Q: What is the target, and where is its site?

A: It is a bacterial protein containing an N-acetyltransferase domain. The site spans helices, strands and loops, with nonpolar patches among polar and charged residues.

Q: Here is the target sequence: MLIREIQPEDAACFTNLVQQVEAESEFMLMEAGERKTSFEKQRQQLERLSQQENSTIFVAEDDDGQLVGYLIVIGGNVKRKKHSAYLVIGILQNYRGQGIGTALFQTLDKWGKAHHLSRLELSVVTQNVAGIALYKKRGFDIEGTKRQSLVIDGTFYDEYYMAKLL

And here is the starting minibinder, 67 residues long: QSLNYKSVGDVIVIASLMYLAHNDDIEGYRELMADFREDDPESFERFRPYVEGMLEQMIARAEAAAQ

Folding the sequences together gives this model.
Amino acid sequence: MLIREIQPEDAACFTNLVQQVEAESEFMLMEAGERKTSFEKQRQQLERLSQQENSTIFVAEDDDGQLVGYLIVIGGNVKRKKHSAYLVIGILQNYRGQGIGTALFQTLDKWGKAHHLSRLELSVVTQNVAGIALYKKRGFDIEGTKRQSLVIDGTFYDEYYMAKLL
Amino acid sequence: QSLNYKSVGDVIVIASLMYLAHNDDIEGYRELMADFREDDPESFERFRPYVEGMLEQMIARAEAAAQ
């Protein structure tokens, strides 16, 4: 298992990975955006992201070269918030419970300190017990509850605000 | 229900909107939402219920806090 920063060439595989993670409560079949014009725009978007000192995407690559997990890091874009980043994490269901989340966060901890981040933030639905356990283990604390912050198929869900100081 | 991501751009813009919502940055959210709509109107329409719903919740929270 290799943890690394995303490269522009990963664009199609990464988009497909995100769709797979999103759809795992349904089906594994996903549509990839592979038109040449769209691919070049995606490469440019990844290049712009990498030029931001406080933003990146980490990917987890298995021994076959398949992308199986991601950690999106969106750093603040104003001076007062540049020390902080918002996180979105996803891991394919068959690869959960194998320490990939821990490895992604360990890599982020090192990278974040080197890139002058001192605060990491995320939101998590209160029913995601496994995710909350992972985040607590990685040093995140619950800072609040966002009531009815999501509606999925007509059902309201609450989220925790969680944060970690580096 | 999954969001229908078709490109890296979709992923980045939605994550960036989530960031702005997390920080209650209504003006920044409106600006990014307008840029998204202009740059990729087809993708914007796919995400419209989510993107506009989140903005409505942000405005409602700000109005409640002002009382």

How are swaps in the binder judged?

A: Every effect comes from comparing predicted interfaces, so structures and outcomes alike are computed, not measured. Each step builds on the current lead, the best design so far, and is compared with it.

Q: What do V8H and M18Y do in helix 1?

A: Predicted affinity is lower. V8 originally nestles against target A11 and L46, and M18 against target Y86. The variant cannot be placed reliably; perhaps the rings fit those spaces poorly.

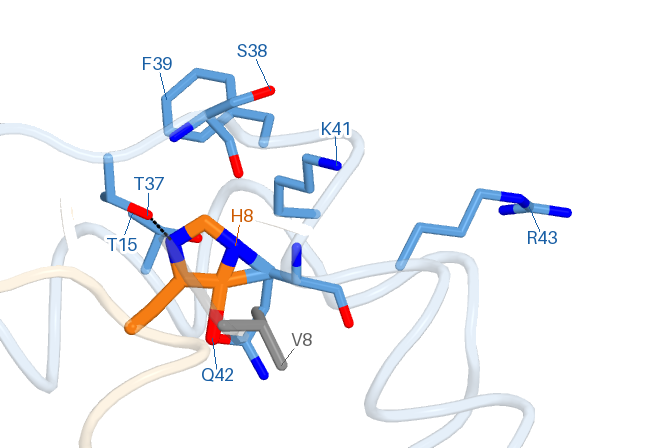
V8H near target T15 and Q42, with the old side chain gray, the new one orange and target residues blue. Each close-up shows one of several predicted models, with close polar atoms joined by dashes; some don't hold up in repeat predictions, and the text doesn't count them.

Q: And Q1N at the N-terminus, with Y19W in helix 1?

A: This step also lowers predicted affinity. Q1 only grazes the target, while Y19 lies against target I74, G76 and Y86. Tryptophan may be too bulky, but its placement is uncertain.

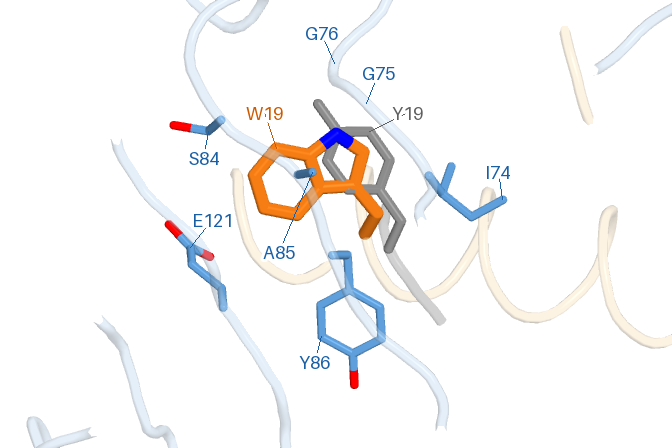
Y19W beside target I74, G76 and Y86.

Q: What about Y19E, with R61H in helix 3?

A: Predicted affinity is about unchanged, so the start remains the current lead. The binder shifts, E19 meets target Q52, and M18 leaves target Y86. Removing R61's positive charge from beside target K146 may offset the lost packing.

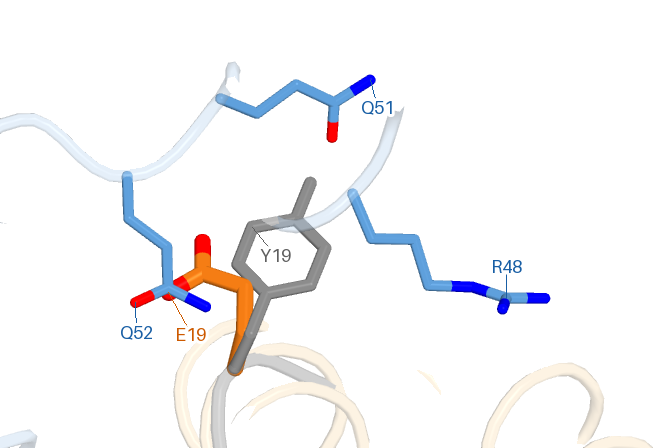
Y19E near target Q51 and Q52, with the old binder overlaid on the new pose.

Q: How about I12T in helix 1 and D39Y in helix 2?

A: Predicted affinity is far lower. I12 and D39 merely brush target Q45 and K41, respectively, and the variant has no dependable pose, so contacts don't explain the drop.

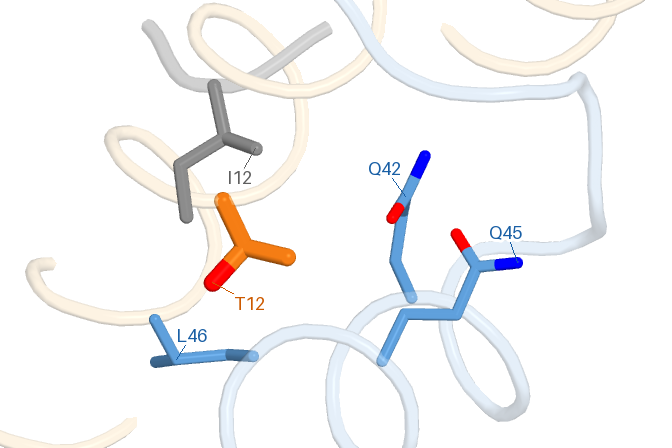
I12T near target Q42, Q45 and L46.

Q: What of K6E in the opening loop and N23H in helix 1?

A: They give much higher predicted affinity, and both enter the current lead. K6 makes little contact, whereas E6 rests against target G33 and R35, where a negative charge plausibly suits the arginine. H23 keeps N23's hydrogen bond to target K81, packs against it, and adds a bond to target E121. Neither swap can take sole credit.

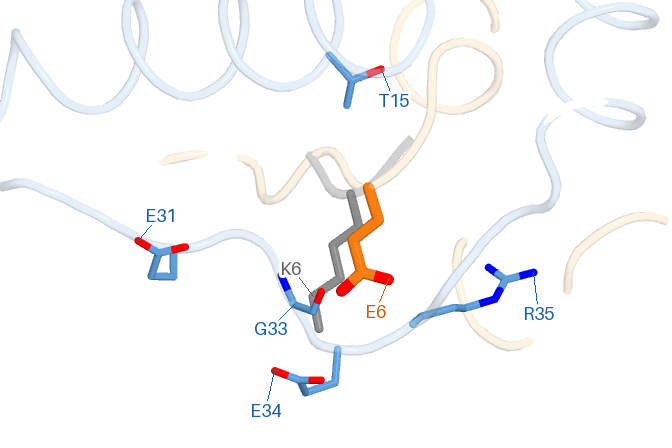
K6E beside target G33 and R35.

Q: Suppose L3Q and V8Q come with S43D and R61D in helix 3?

A: Predicted affinity ends up far lower. V8 sits among target A11, F14 and L46; in a shifted pose, Q8 hydrogen-bonds to target R35 instead. Binder Y5 loses its hold on target V18, Q19 and E22. A polar amide probably suits valine's nonpolar patch poorly.

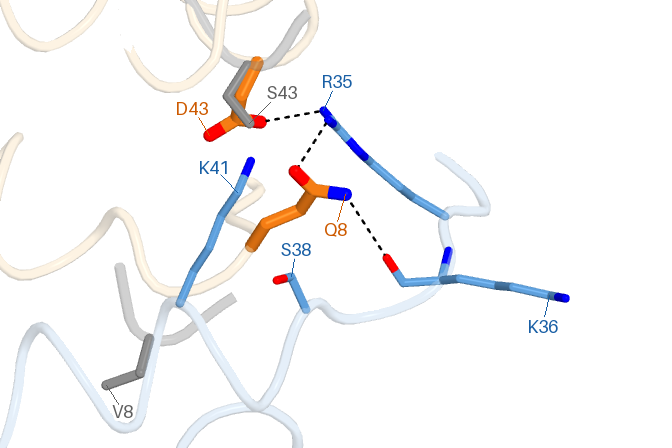
V8Q and S43D near target R35 and K36, with the old binder overlaid on the new pose.

Q: And Y19V, with Q57A in helix 3?

A: Much lower predicted affinity follows. V19 retains target I74 and Y86 but loses G76, A57 gives up a faint contact with target S149, and a hydrogen bond to target Q19 passes from binder Y5 to N4. These modest changes don't readily explain so large a loss.

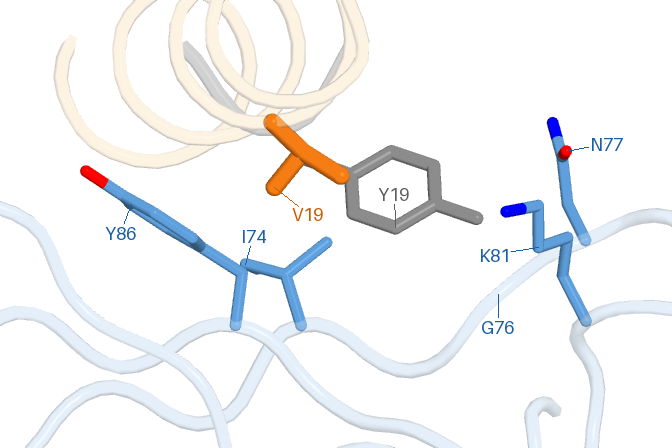
Y19V beside target I74, G76 and Y86.

Q: What happens with Y19S and H22Y in helix 1?

A: Predicted affinity is higher, and both are carried forward. The small S19 keeps only target Y86. Y22 retains histidine's packing against target Y86, E121 and Y161, adds L122, and trades a hydrogen bond to target S123 for one to the backbone of target M162. Its longer reach may outweigh what position 19 gives up.

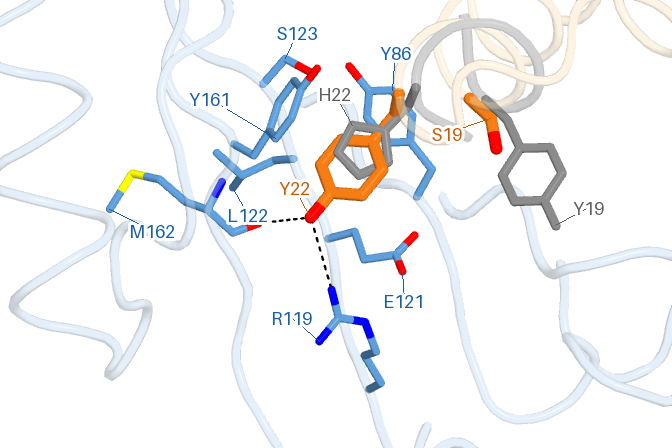
H22Y and Y19S among target Y86, E121, L122, Y161 and M162.

Q: How do E6K, V8F, D40E and M54L fare together?

A: They leave predicted affinity far lower. F8 reaches target I57, and loop residue E40 forms a salt bridge with target K41. However, position 8's backbone bond to target Q42 disappears, as does binder I12's packing against target L49. The ring may crowd the site, and K6 may be repelled by target R35.

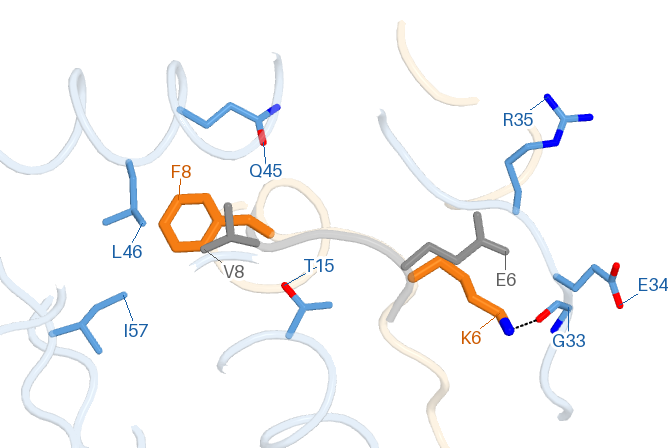
V8F and E6K near target R35, L46 and I57.

Q: What about V8Y with H23Q?

A: Again, predicted affinity is much lower. Y8 also reaches target I57, but the binder moves and loses V8's backbone bonds to target T15 and Q42. Q23 lacks histidine's bond to target E121. Extra packing apparently cannot make up for these losses.

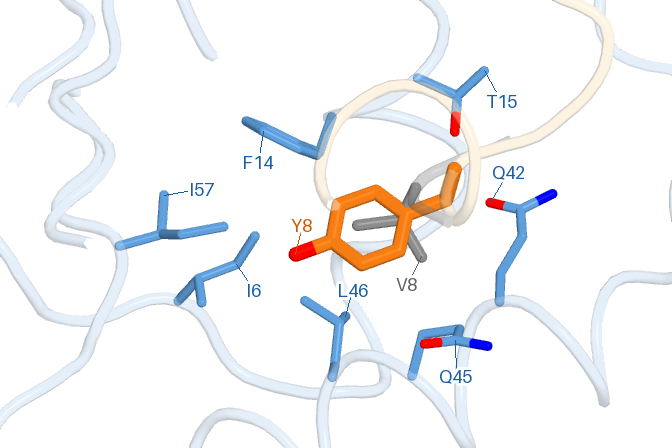
V8Y among target F14, Q42, L46 and I57.

Q: And A21L, H23S, D40L and Q57N?

A: Predicted affinity is far lower, with no trustworthy pose. In the current lead, A21's backbone bonds to target K146 and H23 bonds to target E121. Disturbing this end of helix 1 is one possible cause.

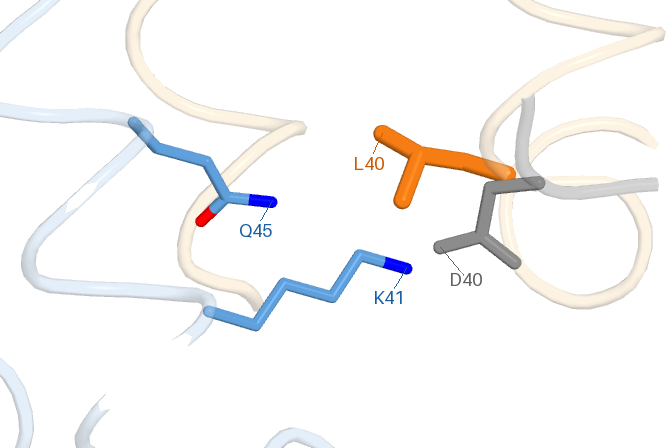
D40L near target K41 and Q45, with the variant overlaid on the earlier pose.

Q: What comes of Y5N in the opening loop, with R61E?

A: This pair gives far lower predicted affinity. Y5 lies against target V18 and E22, while N5 scarcely reaches E22, and neighbouring binder contacts fall away as the pose shifts. E61 removes the like charge beside target K146, but losing the ring seems to matter more.

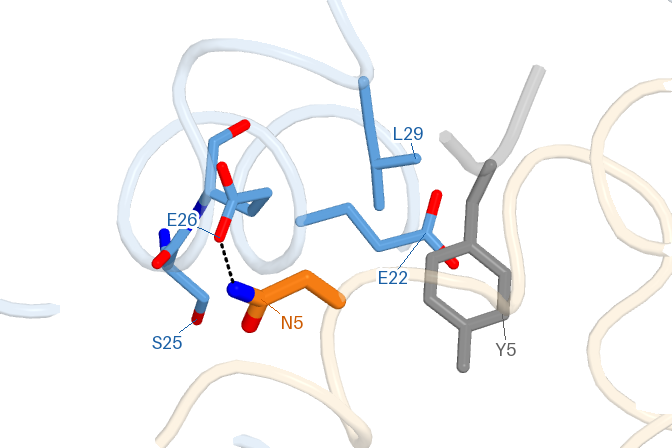
Y5N near target E22 and E26, with the old binder overlaid on the new pose.

Q: Suppose that loop takes S2T, Y5H and S7E, alongside S19F?

A: Predicted affinity comes out much lower. F19 packs broadly, from target G76 to Y86, but the binder is displaced. H5 has no lasting contact, E7 loses serine's packing against target T37 and Q42, and binder V8's backbone bonds vanish. This suggests the loop helps anchor the binder.

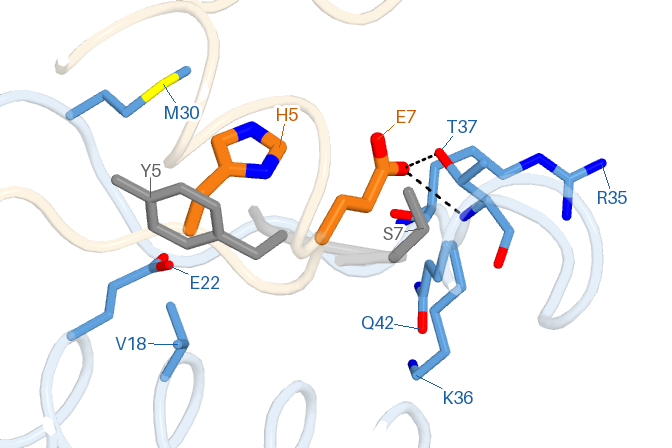
S7E and Y5H near target V18, E22, T37 and Q42.

Q: How about N4D, V11I, M18R and M54R?

A: Higher predicted affinity makes this the current lead. In helix 1, the larger I11 adds target T15 to valine's contacts with target F14 and V18. R18 still leans on target Y86 and gains a salt bridge to target E22. In helix 3, R54 pairs with target E159, whereas methionine hardly touches anything. D4 stays peripheral. Both packing and charge pairing may contribute.

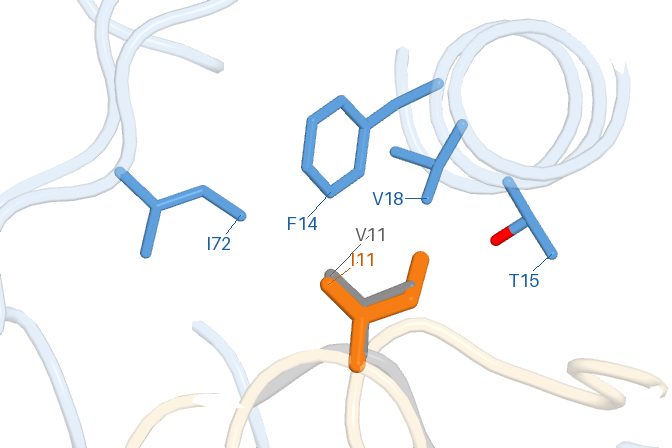
V11I beside target F14, T15 and V18.

Q: What do G9L and Y22I do in helix 1?

A: They make predicted affinity far lower, and the pose is unresolved. G9's backbone bonds to target Q45, where leucine may not fit. Isoleucine cannot reproduce Y22's aromatic packing or its side-chain bonds to target R119 and M162.

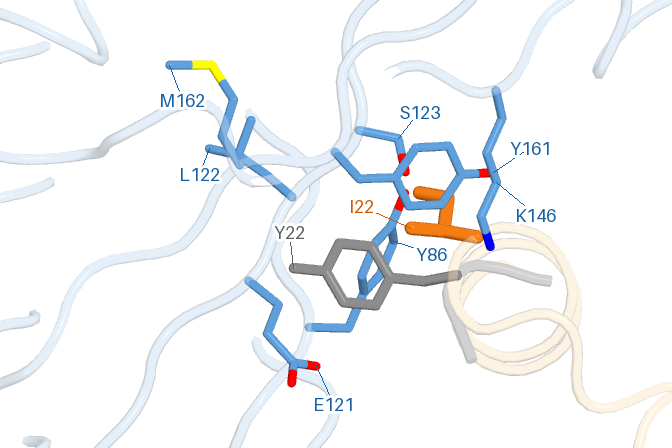
Y22I near target Y86, E121 and Y161, with the variant overlaid on the earlier pose.

Q: And Q1D, I11V, R18K and H23Q?

A: Predicted affinity holds roughly steady, so the current lead stays. V11 loses target T15, K18 lacks the bridge to target E22, Q23 keeps target K81 but not E121, and D1 approaches acidic target residues. The contacts don't explain this tolerance, though it suggests none of those lost is indispensable.

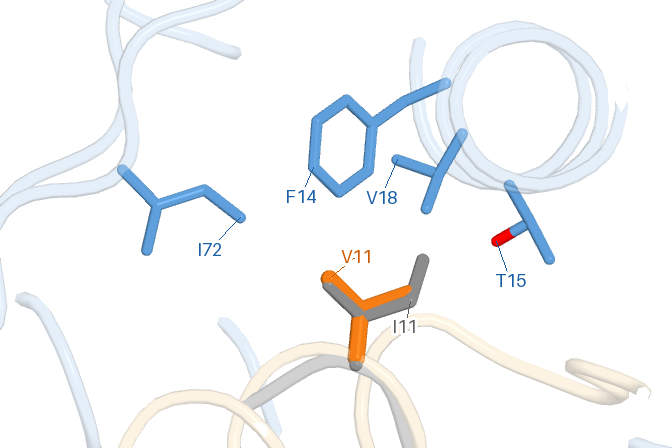
I11V beside target F14, T15 and V18.

Q: Which design is best overall?

A: The one carrying N4D, K6E, V11I, M18R, Y19S, H22Y, N23H and M54R, which has a confidently modelled interface and far higher predicted affinity than the start. Its sequence is: QSLDYESVGDIIVIASLRSLAYHDDIEGYRELMADFREDDPESFERFRPYVEGRLEQMIARAEAAAQ

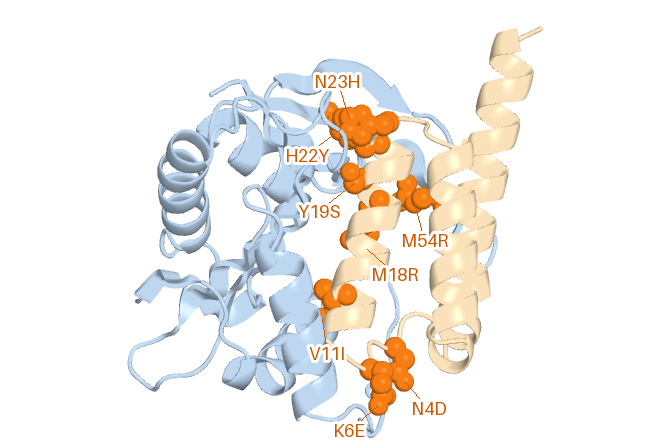
The final complex, with the target pale blue, the binder pale orange and side chains differing from the start as orange spheres.

Q: What does this target want from a binder?

A: The predictions favor tyrosine at binder position 5 against target V18 and E22, glutamate at 6 beside target R35, and compact nonpolar residues at 8, 11 and 12 against the target's helices, with glycine at 9. Further along, they favor rings that also hydrogen-bond, Y22 and H23 near target E121, accompanied by a small S19. Arginines at 18 and 54 complement target E22 and E159. The predictions disfavor bulky or polar residues at 8 and removing the tyrosine at 5 or 22. Because the swaps come in groups, each individual preference remains an inference.